User: One tyrosine stands out on a helix of the Dabb family protein from Candidatus Faecousia sp., amid other tyrosines, prolines and acidic residues. How does this 87-residue minibinder meet that site?

Target: MLRHIVCWKLKGTAEEQERVVCRFREMMDDLQKILPEILSCSIGVNLHEGEEAFDLCVDETFADQPTLEYYLYYPDHVAIRDYMSASSYDKMVFDFLY

Starting binder: MSLEEKIEELIRMLEEGKDDDESFRRIIEAFREIFELIEYLSEEGENSESFREEKKIYYYAAGVFAERLRKRGNEEKERELRRIFSR

Backbone model:
Amino acid sequence: MLRHIVCWKLKGTAEEQERVVCRFREMMDDLQKILPEILSCSIGVNLHEGEEAFDLCVDETFADQPTLEYYLYYPDHVAIRDYMSASSYDKMVFDFLY
Amino acid sequence: MSLEEKIEELIRMLEEGKDDDESFRRIIEAFREIFELIEYLSEEGENSESFREEKKIYYYAAGVFAERLRKRGNEEKERELRRIFSR
């Protein structure tokens, strides 16, 4: 099994960031309906504060590397990635087998 | 034939846009053949920038084809395609 974790530091005001989080949740919910390769998906806003804190995290599970790659480059996911890239100024990605 | 050349041929097959079972079967077999080569090269340690870019193109093309099959109601071929990546 493979775990895919992505976190962002979001641009803008608190109100603008809340809109980004809501839109991200909507797009991911829609994607999960068409890609059973997403075995689990948790989206969280960080409760921790401080200079090291990221704002938003997604935590996903896949069967293996090929299914993750199919997901990553699936057109609807590419659209989500572009949206988040425009809405953020920092990103962390962490993939591991378990 | 190189990985790049195989992917170029796959894209040409997809662009022809034929909507019959034989065309879909040929496209799925091309996806399978290329997947086996990608996995072999990965196991041999290939990780160049060009290899990573070719994989991105390959998987994007797979998603485009899957969406085409779904919109046409061809669930059997869509599952067949997606099984290539699931072990």

Reply: That tyrosine is the target's Y70, and binder residues Y59, A62, R82 and F85 gather around it. The binder's third helix provides much of the interface, flanked by its second and fourth. All structures and binding effects here are computed, not measured. Each trial replaces binder residues in the parent, the best design so far.

User: Tell me whether E67→R leaves the binder holding the target better or worse than the starting design does.

Reply: Better, by prediction. The glutamate in helix 3 only grazes target Y74. Arginine lies against target P75 and forms a salt bridge with D76, so a positive charge probably suits this acidic spot. This becomes the parent.

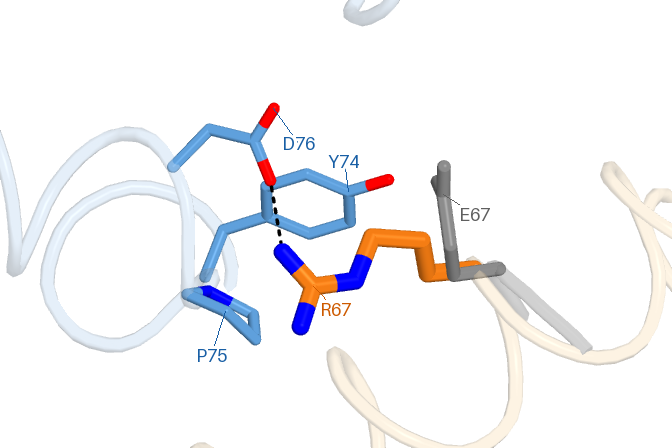
E67→R beside target Y74, P75 and D76, with the old side chain gray, the new one orange and target residues blue. In every panel, a dashed line is a polar contact in that particular model; the text goes by what most predictions agree on, which may be fewer bonds.

User: Should K55→L/R70→T be avoided?

Reply: Yes, predicted binding drops sharply. In the parent's helix 3, K55 pairs with target E69 and R70 rests on target I34. The variant has no reliable placement, and either replacement could be responsible.

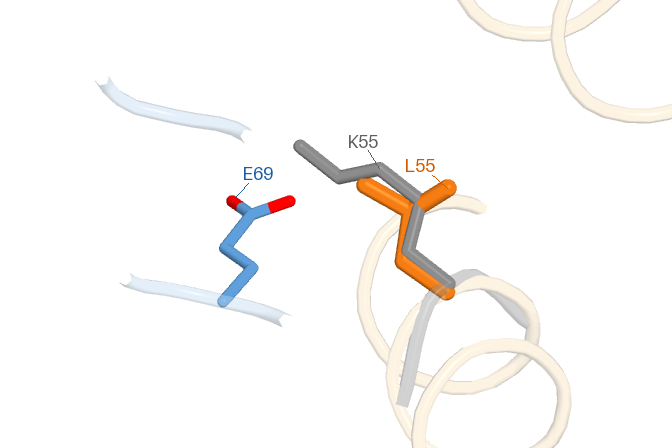
K55→L near target E69, with the variant overlaid on the parent's pose.

User: Is V64→S/A66→G bad news for binding?

Reply: No, predicted binding rises. Both helix 3 positions touch lightly before and after, 64 at target P75 and 66 at target Y70 and Y74. Binder F85 gains target P66, while binder K55 loses its salt bridge and Y60 leaves target P75 and V78. Smaller side chains may let the helix settle differently, though neither replacement can be credited alone. Both join the parent.

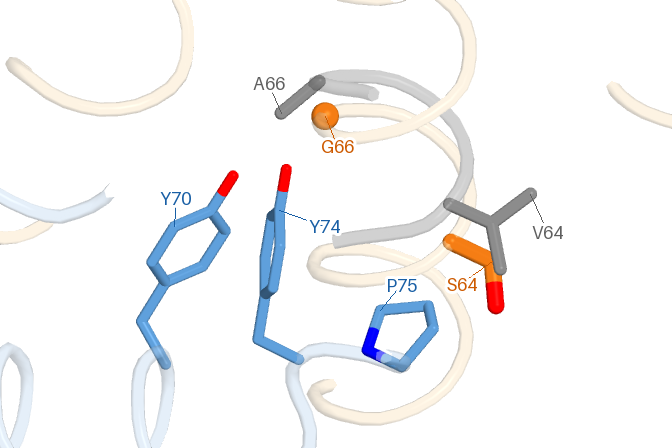
V64→S/A66→G beside target Y70, Y74 and P75.

User: With R82→Y, does the binder fare better or worse than the parent?

Reply: Far worse, in the prediction. From helix 4, arginine lies against target P36 and Y70 and makes a salt bridge with E37. Tyrosine touches target E37 and T67 instead, and its neutral ring presumably cannot make up for the lost charge pair and packing.

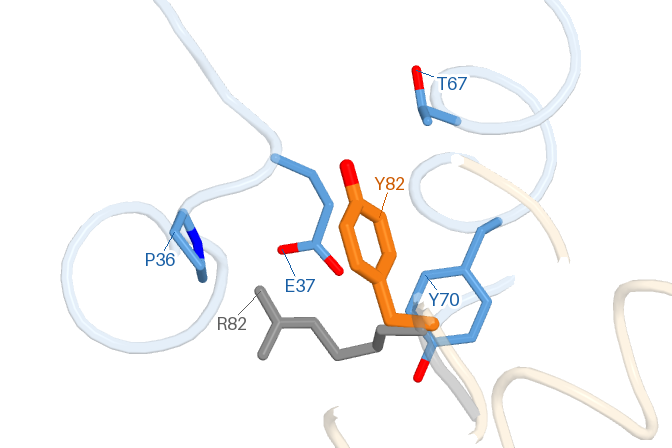
R82→Y among target P36, E37, T67 and Y70.

User: Should I avoid K56→W?

Reply: Yes, modelled binding falls steeply. Lysine and tryptophan both lean on target Y73 from helix 3, so the contacts do not explain the loss.

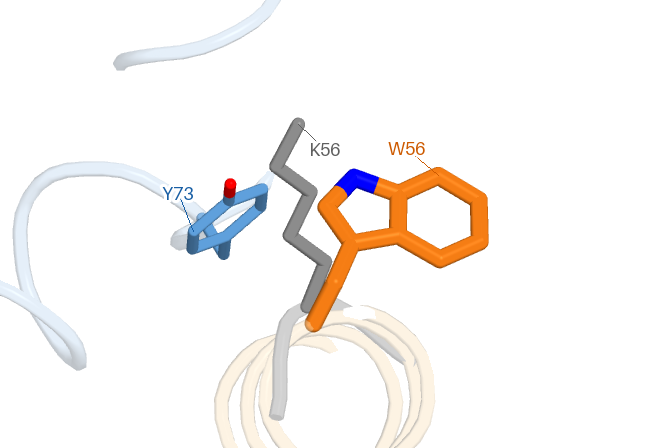
K56→W next to target Y73.

User: Is G63→S bad for binding?

Reply: Yes, predicted binding suffers badly. This helix 3 glycine skims target Y70, Y73, Y74 and P75. Serine presses on those tyrosines and hydrogen-bonds to the Y70 backbone, while binder Y59 gains target P66. Despite the added contacts, the likely reading is that even a small side chain crowds this close approach.

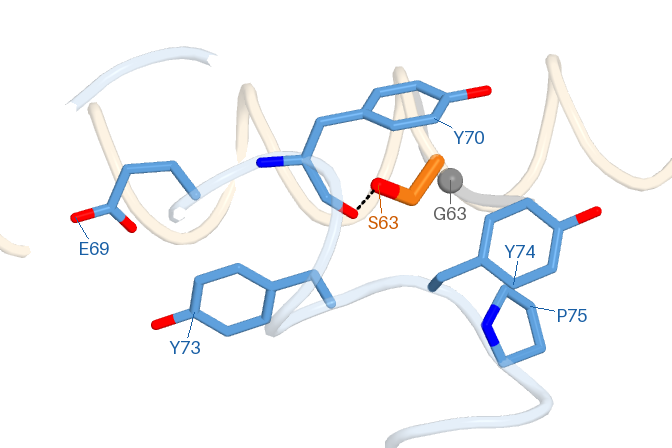
G63→S among target E69, Y70, Y73, Y74 and P75.

User: Tell me how G66→E compares with the parent.

Reply: It is predicted to bind worse. Where glycine brushes target Y70 and Y74, glutamate hydrogen-bonds to Y74. Binder K55 regains its salt bridge and Y60 regains target P75, but binder R82 loses target Y70 and F85 loses target P66. The longer side chain may shift the binder at the expense of helix 4.

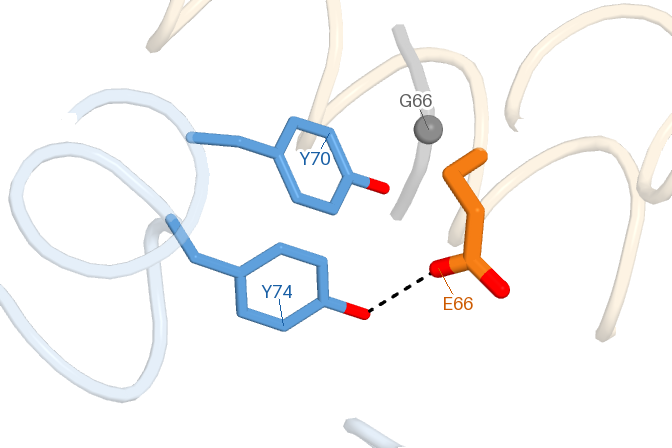
G66→E beside target Y70 and Y74.

User: Should Y60→M be avoided?

Reply: Not necessarily; it is computed to be neutral. In the parent, this helix 3 tyrosine rests on target Y73 and hydrogen-bonds to target R81. Methionine keeps only the Y73 contact, suggesting that the hydrogen bond adds little. The parent keeps tyrosine.

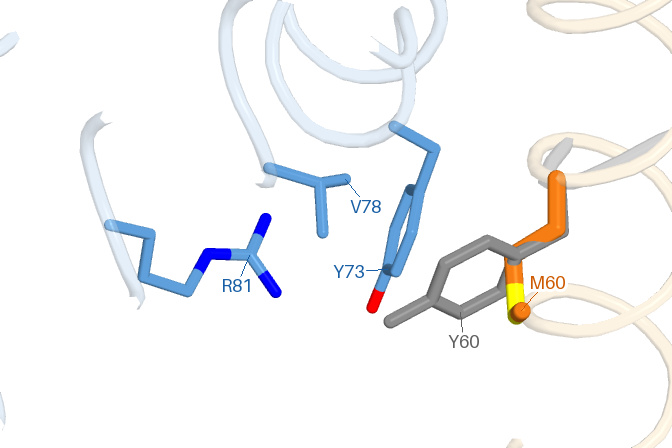
Y60→M near target Y73, V78 and R81.

User: Is R70→E bad news?

Reply: Yes, expected binding suffers greatly. Arginine lays its long side chain against target I34, whereas the glutamate variant finds no dependable pose. Lost packing, the reversed charge or both may be the cause.

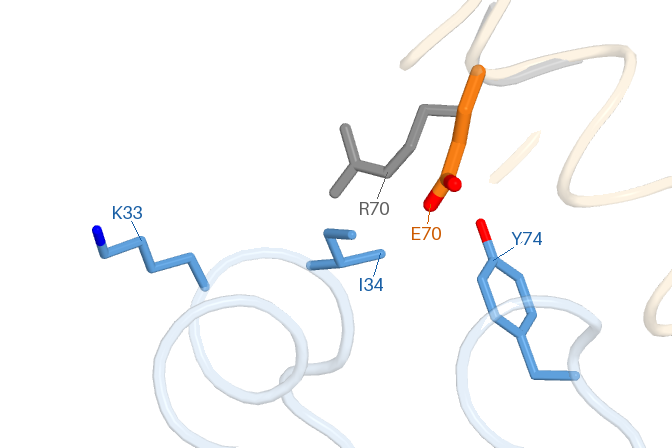
R70→E near target K33, I34 and Y74, overlaid on the parent's pose.

User: Tell me whether Y60→S leaves the binder gripping the target more or less tightly than the parent.

Reply: Neither; predicted binding looks about equal. Serine gives up the hydrogen bond to target R81 and hardly reaches Y73, while binder R82 adds packing against target E37. As with methionine, the ring seems dispensable. The parent stays.

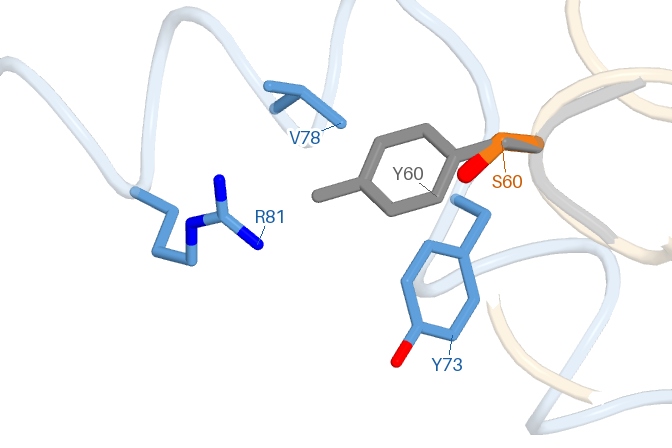
Y60→S near target Y73, V78 and R81.

User: Is R87→H one to avoid?

Reply: Not necessarily; the prediction is neutral. At the binder's tail, arginine has no lasting target contact and histidine merely grazes target D64, probably too little to matter. It is not carried forward.

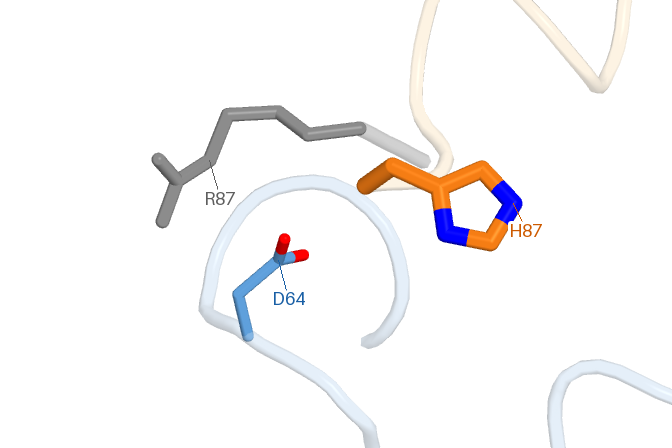
R87→H near target D64.

User: Does G63→Q/R82→H spell trouble for binding?

Reply: Yes, predicted binding is far weaker, with no trustworthy pose. Glutamine adds bulk where glycine faces the target's tyrosines, and histidine removes the arginine that pairs with target E37. Either could do harm, and this trial cannot separate them.

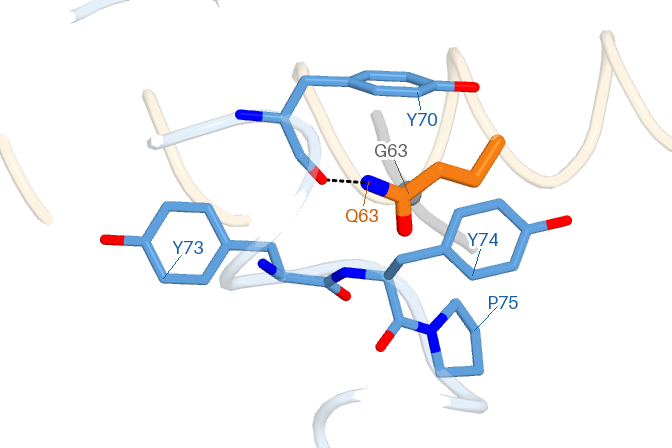
G63→Q beside target Y70, Y73, Y74 and P75.

User: Tell me whether G63→R/R67→E does better or worse than the parent.

Reply: Much worse, by prediction, and its placement is uncertain. The parent's R67 lies along target Y74, P75 and D76, with a salt bridge to D76. Glutamate might repel that aspartate, and arginine at binder position 63 might not fit, but their shares are unknown.

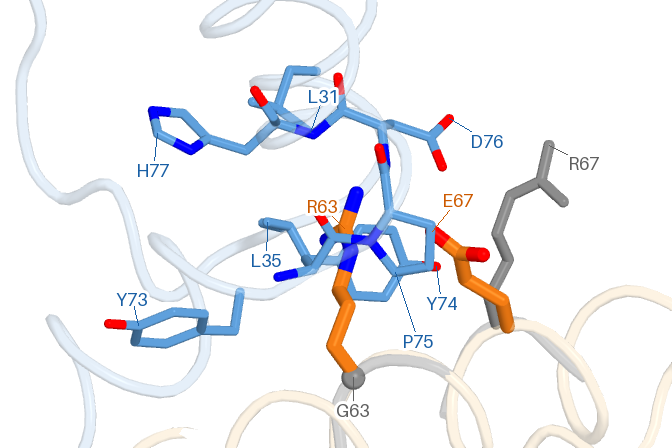
G63→R/R67→E near target Y73, Y74, P75, D76 and H77, overlaid on the parent's pose.

User: Should F35→M be avoided?

Reply: Yes, computed binding drops. Both side chains reach target P66 from helix 2, so the contacts leave the reason open. A flat aromatic ring may cover proline better than a flexible methionine does.

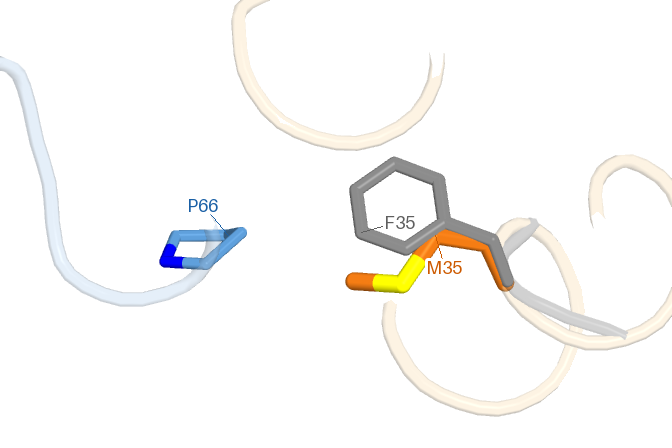
F35→M against target P66.

User: Is R67→V bad news for binding?

Reply: Yes, modelled binding declines. Valine still touches target Y74 and P75 but loses D76 and the salt bridge. Together with the gain from E67→R, this suggests that arginine's charge and reach matter here.

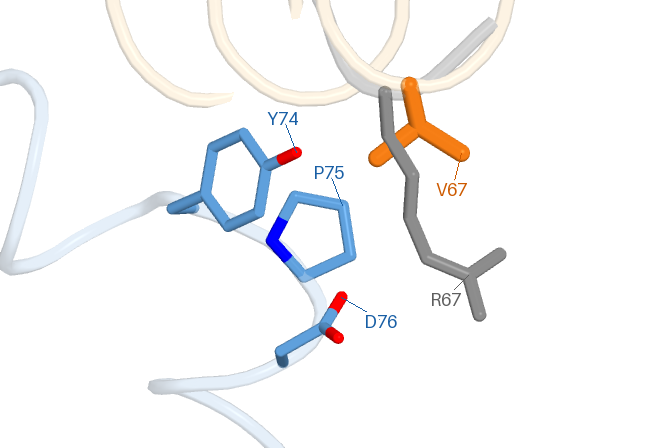
R67→V beside target Y74, P75 and D76.

User: How does G63→I/R70→M measure up against the parent?

Reply: It is predicted to bind far worse, with no convincing pose. Isoleucine puts a branched side chain where glycine approaches the target's tyrosines, and methionine replaces the arginine on target I34. Other replacements at each position also fare poorly on their own, so neither can be singled out.

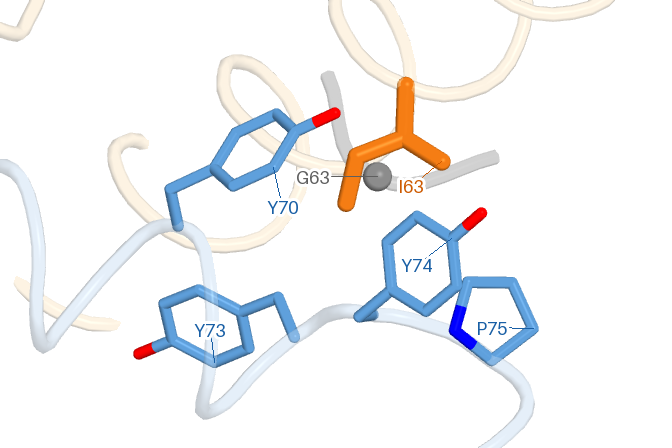
G63→I beside target Y70, Y73, Y74 and P75.

User: Which design comes out best, and what does this target want?

Reply: The best carries V64→S/A66→G/E67→R. It is predicted to bind far better than the start, with a confidently modelled interface.

Final binder: MSLEEKIEELIRMLEEGKDDDESFRRIIEAFREIFELIEYLSEEGENSESFREEKKIYYYAAGSFGRRLRKRGNEEKERELRRIFSR

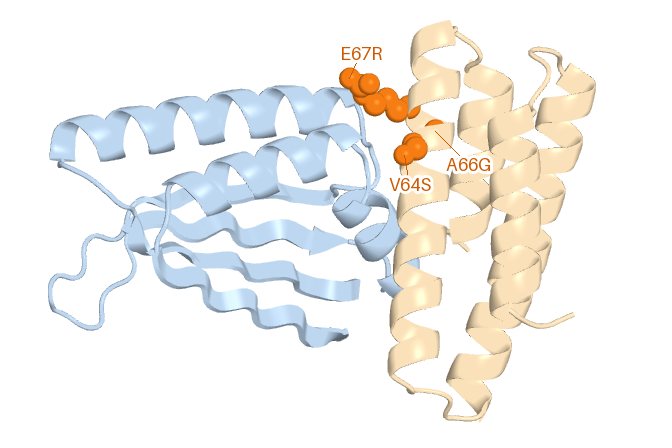
The final complex, with the target pale blue, the binder pale orange and side chains that differ from the start as orange spheres.

The predictions favor a binder whose third helix lies close against the target's tyrosines, with glycine at 63 and small residues at 64 and 66, the latter two supported as a pair. They favor arginines at binder positions 67 and 82, pairing with target D76 and E37, and at 70, resting on target I34. Binder F35 is preferred over methionine at target P66, and K56 over tryptophan at target Y73. Binder Y59, A62 and F85 cover target Y70, though no trial varies them, while binder positions 60 and 87 tolerate the replacements tried.

For predicted binding, the things to avoid are a side chain at binder position 63, glutamate at 66, 67 or 70, and the loss of the salt bridges to target D76 and E37. An extra hydrogen bond is no guarantee of improvement where the fit appears tight.